Side-chain replacements in a minibinder against a MarR-type helix-turn-helix protein

The starting design was an 87-residue helical minibinder set against an HTH MarR-type domain-containing protein from Chloroflexota. All structures and effects on binding came from a model, and nothing was tested at the bench.

Target sequence: MPSWTFITNHGAVLTLIAEREQVTAREIADNLNITERSVHRIITDLENEGYIERRREGRVNFYTVDHDLPLRKGVVRDTVVGDLLTTLLQGRDNK

Starting design: SNSEKEYEELYKRLEKTFKRIIKRNLKRYGLEEVSDKKIERIANKFLDTQKKKYPNLPNLKEVLIMFDEFLDFLEEEIEKLKKEKNQ

Backbone model:
């Protein structure tokens, strides 16, 4: 389990990645008012724990998110990424 | 107003999500006998505290904090329910 929690900028970065088809570290940094270096570190943390997978095509990064991974280990481990994203992504189409 | 409507819609989504999370986690511990009405009361007990804490529409980071606090709250609720079952 990761040494970070989703109340840090990790949850915010994950949410922005889940919302957009493609996104740059600069765009994320500008949106969250944090440094690009911090965004790269957070993306690496998320990737290392399996919350995202990165695919590079040319100069562009594409991300996929694992909605089934738990937000916290232990007693409440049946609380998953998808629960968070469903609530946070207000404009999401439910077709 | 649109702002008031967004506030109400967010809390409706939160209530749905938290009830689902509670039910799923209770099932893991063999606590399925807990009624849907009780689950709703547990969820709204937490949400009532959050409405006081965030009287206006919470932003992204505030909702993330709310989730983290909800999970702490739910851990405590599960432990109470386990004790009640063993008595």

The binder rested on the target through its first and third helices. Helix 1 ran along the target loop from Val75 to Thr79 and the helix carrying Asp83 and Thr87. Helix 3 met the same loop and helix, and also reached target Arg72 and the stretch from Ile7 to Thr15. Each variant was made from, and compared with, the best design so far, called the parent.

1. The first variant combined L14F and L74Y. Binder Leu14 had lain against target Thr87, and Leu74 against target Val76. The pair was predicted to impair binding, and the parent was kept. Phe14 still touched Thr87, while Tyr74 left Val76 and hydrogen-bonded to target Asp78. Nearby, binder Tyr29 gained a hydrogen bond to Asp78, but binder Asn25 lost its hold on target Val76 and Thr79. This rearrangement along the loop may have cost more than it supplied, though neither replacement was tried alone.

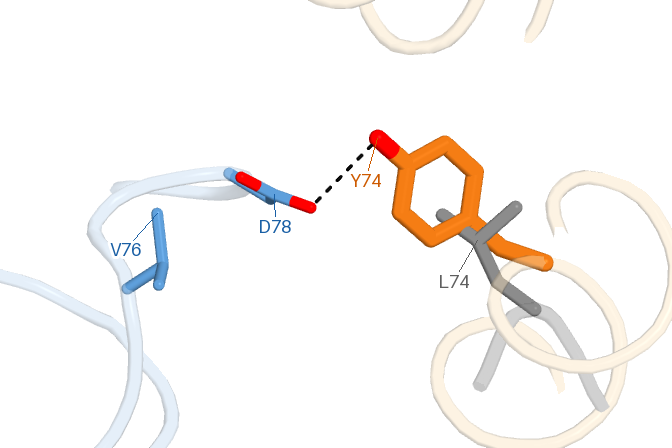
L74Y with target Val76 and Asp78; in the close-ups, the old side chain is gray, the new one orange and the target's residues blue. Each close-up shows one of several predicted models, with close polar atoms joined by dashes; the text follows the consensus of the predictions, so the two can differ.

2. F67I replaced a helix 3 ring that contacted target Asp83, Leu84 and Thr87. Predicted binding was essentially unchanged, and the parent stayed. Ile67 reached only Thr87, which suggested that the ring's wider coverage was dispensable.

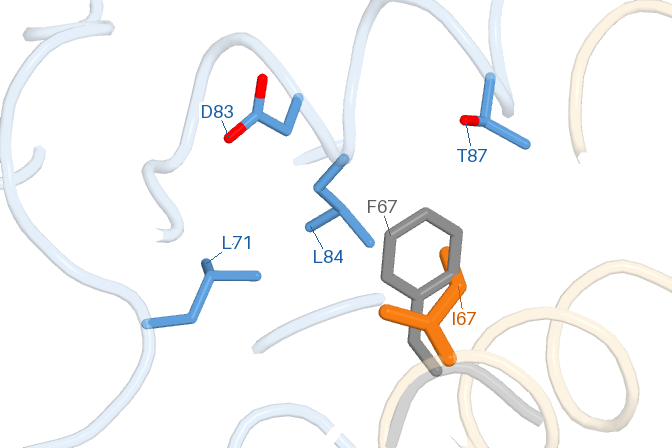
F67I with target Leu71, Asp83, Leu84 and Thr87.

3. K61P and L64I were made together in helix 3. Lys61 had hydrogen-bonded to target Asn9, and Leu64 had nestled against target Gly11, Ala12 and Leu84. The variant was predicted to impair binding severely and was dropped. The model could not place it reliably on the target. Proline lacks a backbone amide hydrogen and isoleucine branches close to the backbone, so either could have disturbed this part of the helix.

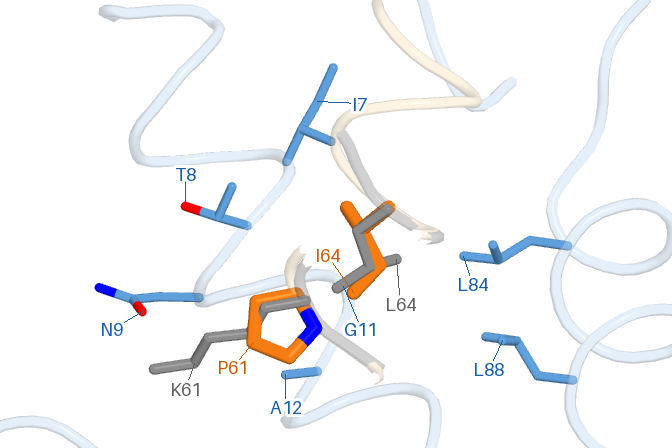
L64I and K61P with target Asn9, Gly11, Ala12, Leu84 and neighboring residues.

4. R20Y exchanged a helix 1 arginine that formed a salt bridge with target Asp83. The replacement was predicted to impair binding and was not kept. Tyr20 found no lasting contact, and the loss of a positive partner for the aspartate was the likely cost.

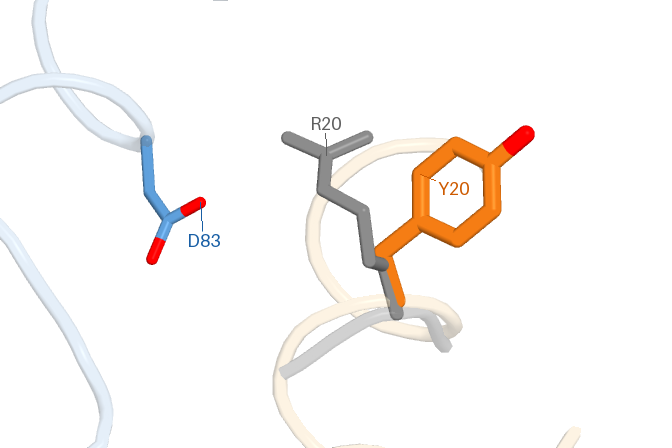
R20Y with target Asp83.

5. R28Q altered a helix 1 residue with mixed surroundings: Arg28 formed a salt bridge with target Asp78 but also lay against the like-charged target Arg77. The model predicted impaired binding, so Arg28 stayed. Gln28 touched Arg77 and no longer engaged Asp78. The salt bridge was apparently worth more than relief from the repulsion.

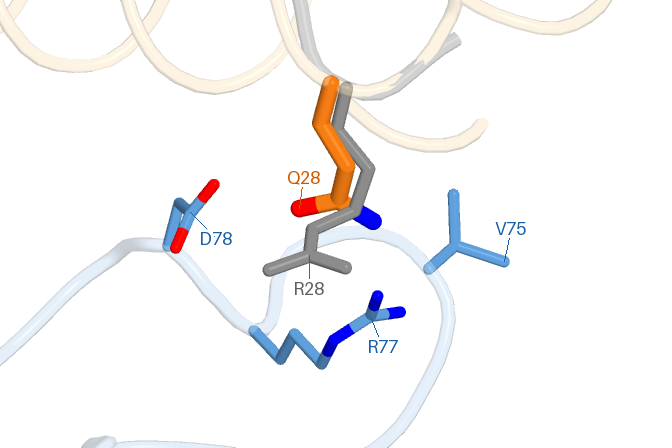
R28Q with target Val75, Arg77 and Asp78.

6. R28K was paired with L60Y. Arg28 had engaged target Arg77 and Asp78, while Leu60, in helix 3, had fitted against target Ala12, Thr15 and Leu88. Together they were predicted to impair binding greatly, and both were discarded. No dependable bound arrangement emerged. Since lysine kept the positive charge, crowding by Tyr60 was a plausible cause, but the shorter reach of Lys28 could also have contributed.

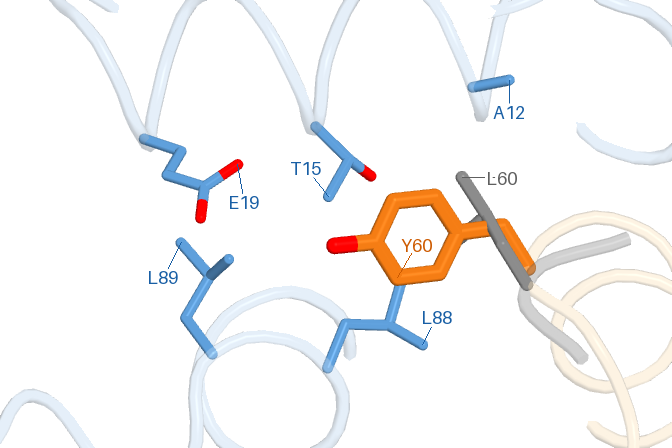
L60Y with target Ala12, Thr15, Glu19, Leu88 and Leu89.

7. This variant carried N2M and K61Y. Asn2, at the start of helix 1, had no persistent target contact, and Lys61 hydrogen-bonded to target Asn9. The combination was predicted to improve binding and became the parent. Met2 also stayed clear of the target, while Tyr61 lay against target Ala12. A ring covering that small nonpolar side chain may have helped, although the effects of the two replacements were not separated.

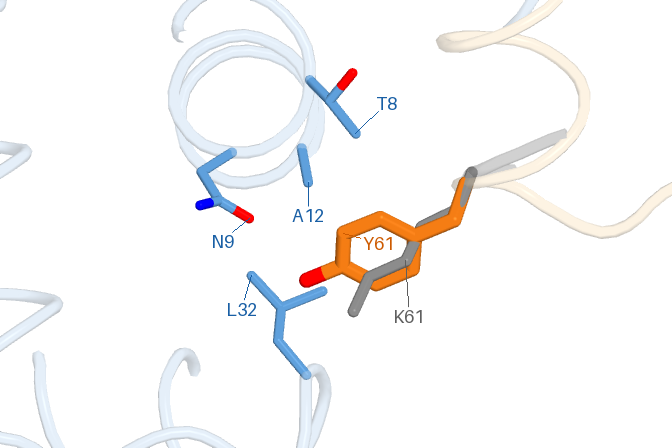
K61Y with target Thr8, Asn9, Ala12 and Leu32.

8. D68A shortened a helix 3 aspartate that touched target Ile7 and held target Arg72 through a salt bridge and a backbone hydrogen bond. Predicted binding was sharply impaired, and Asp68 was retained. Ala68 preserved only the backbone bond, suggesting that the side chain's charge and its contact with Ile7 supplied much of this position's value.

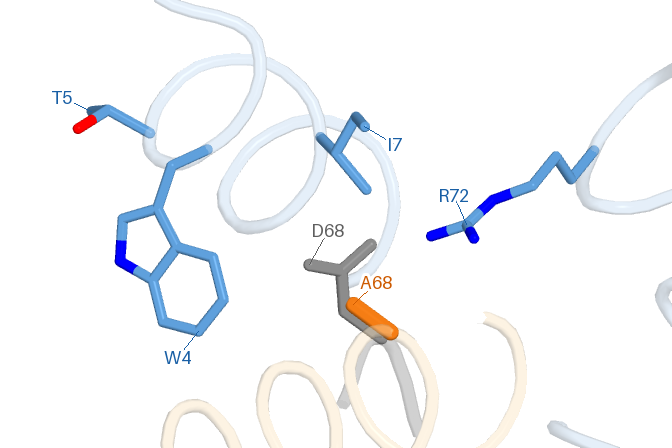
D68A with target Trp4, Thr5, Ile7 and Arg72.

9. L60F and Y61F changed neighbors in helix 3. In the parent, Leu60 touched target Ala12 and Leu88, and Tyr61 touched Ala12. A large impairment of binding was predicted, and the parent stood. Both phenylalanines kept those contacts, and Phe60 added target Thr15, so the contacts did not explain the result. An aromatic ring at 60 may have fitted poorly, as suspected in variant 6, or the Tyr61 hydroxyl may have mattered.

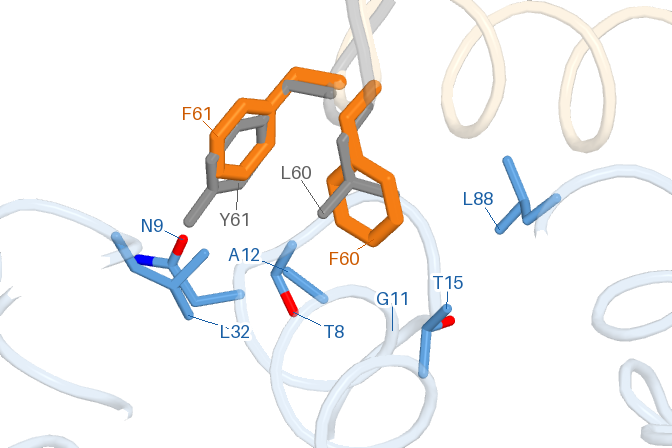
L60F and Y61F with target Asn9, Ala12, Thr15, Leu88 and neighboring residues.

10. I21V trimmed a helix 1 side chain that sat against target Thr79 and Asp83. It was predicted to improve binding and was carried forward alongside Met2 and Tyr61. Val21 touched the same residues, leaving no obvious explanation. Perhaps the smaller side chain let the helix settle more comfortably.

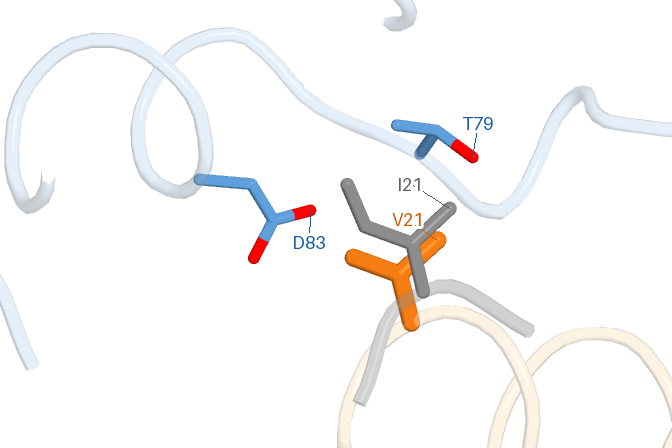
I21V with target Thr79 and Asp83.

11. R13E and R24A both replaced helix 1 arginines. Arg13 had hydrogen-bonded to the backbone of target Thr87 and touched target Gln90. Arg24 had bonded to the backbone of target Asp78 and formed a salt bridge with target Asp83. The variant was set aside, as it was predicted to impair binding heavily. Its position on the target was uncertain. Neither glutamate nor alanine could donate the arginines' side-chain hydrogen bonds, and the face opposite the target's aspartates lost positive charge, but the share of each replacement was unknown.

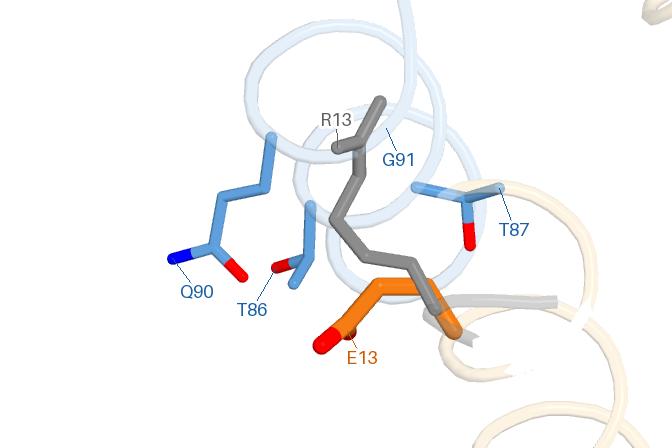
R13E with target Thr86, Thr87, Gln90 and Gly91.

12. N25H changed a helix 1 residue that touched target Val76 and Asp78 and hydrogen-bonded to Thr79 and the Asp78 backbone. The model predicted that it would improve binding, and this variant became the parent. His25 bonded to the backbone of both Val76 and Asp78 and rested against those residues and Thr79. Its polar ring probably suited the loop by offering a flat packing surface while still satisfying exposed backbone groups.

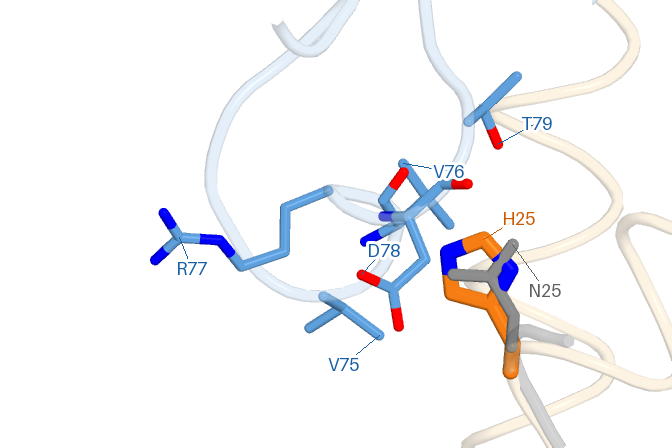
N25H with the target loop from Val75 to Thr79.

13. E6N replaced a glutamate early in helix 1 that had no stable contact with the target. It was predicted to impair binding strongly, and Glu6 stayed. Asn6 made no stable contact either, so direct interactions offered no explanation. Asparagine's weaker helix preference or a lost long-range attraction might have been responsible.

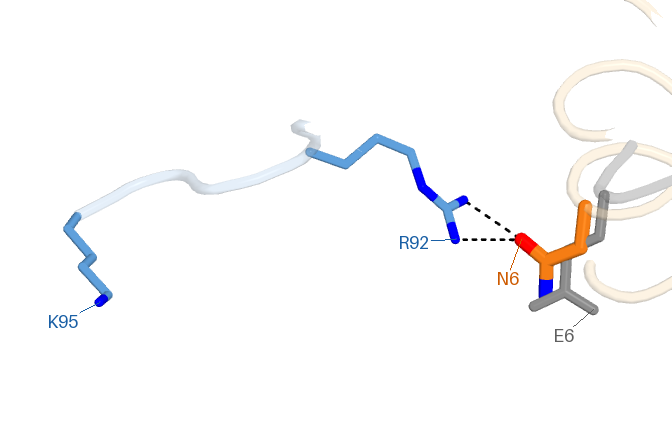
E6N with target Arg92 and Lys95.

14. E75N shortened and neutralized a helix 3 residue that, in the parent, leaned on target Val75. The predicted result was greatly impaired binding, and the replacement was rejected. Asn75 lost steady contact with the target, and binder His25 also lost its backbone hydrogen bonds and its contact with target Thr79. The longer glutamate may have helped hold the loop where His25 could engage it.

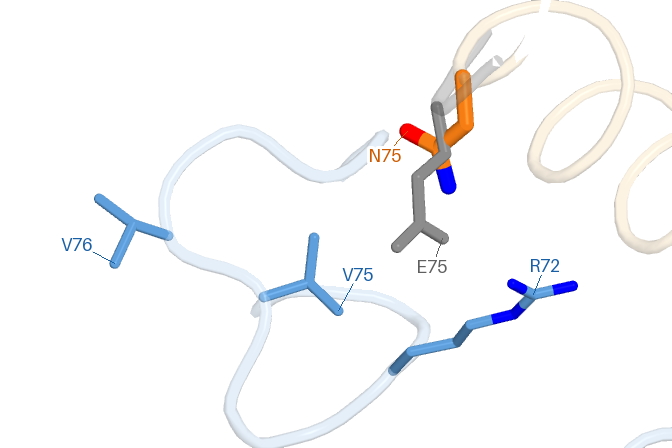
E75N with target Arg72, Val75 and Val76.

15. I78M exchanged another helix 3 residue that touched target Val75. Methionine was predicted to impair binding by a wide margin, so the parent remained. Met78 made no consistent target contact. Compact, branched isoleucine probably presented a firmer surface to the valine than the flexible methionine could.

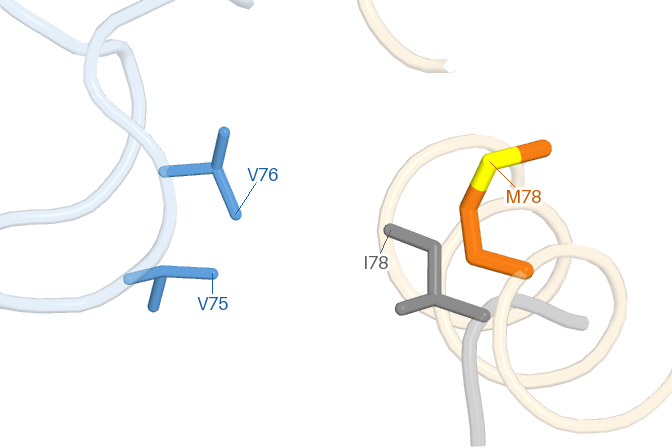
I78M with target Val75 and Val76.

16. V21R and R28N were combined in helix 1. Val21 had touched target Thr79 and Asp83, and Arg28 had contacted target Arg77 and Asp78. The pair was predicted to impair binding drastically and was not adopted. The model gave no trustworthy complex. Arginine may have been too bulky where valine had outperformed isoleucine, and Asn28, like Gln28, could not form the salt bridge; either could have contributed.

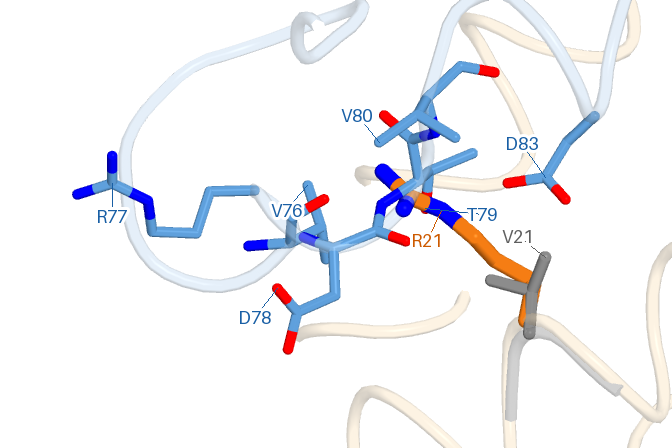
V21R, laid onto the earlier design's pose, with target Val76 to Val80 and Asp83.

The best design was variant 12, carrying N2M, I21V, N25H and K61Y. It was predicted to bind far better than the starting design, and its interface was modelled with confidence. In this final model, binder Tyr61 also hydrogen-bonded to target Asn9.

Final design: SMSEKEYEELYKRLEKTFKRVIKRHLKRYGLEEVSDKKIERIANKFLDTQKKKYPNLPNLYEVLIMFDEFLDFLEEEIEKLKKEKNQ

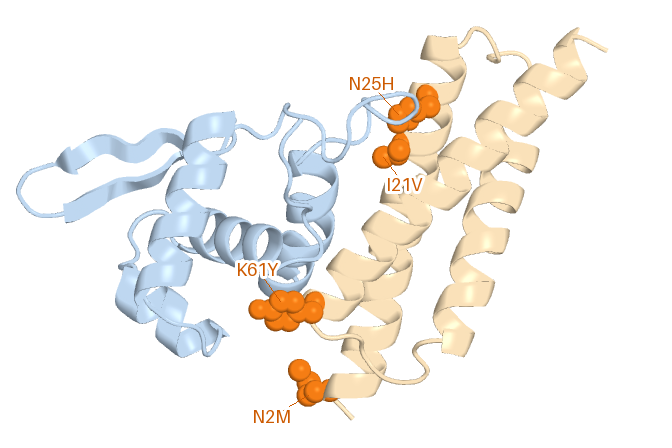
The whole final complex, with the target pale blue, the binder pale orange and side chains that differ from the start as orange spheres.

For this target, the predictions favored a helix 1 with positive side chains, Arg20 and Arg28, facing target Asp83 and Asp78. Binder Arg13 and Arg24 added backbone hydrogen bonds, though they were only tested together. Small, nonpolar valine suited binder position 21, and histidine at 25 suited the backbone of the target loop. On helix 3, the predictions favored acidic Asp68 against target Arg72, with Glu75 and Ile78 against target Val75. The best design covered the patch around target Ala12 with Leu60, Tyr61 and Leu64, while position 67 accepted either phenylalanine or isoleucine.

The predictions argued against removing the salt bridges at binder positions 20, 28 and 68, and against asparagine at 6 or 75 and methionine at 78. Aromatic rings at 14, 60 or 74, proline at 61, isoleucine at 64 and arginine at 21 also looked risky, but each appeared only alongside another replacement.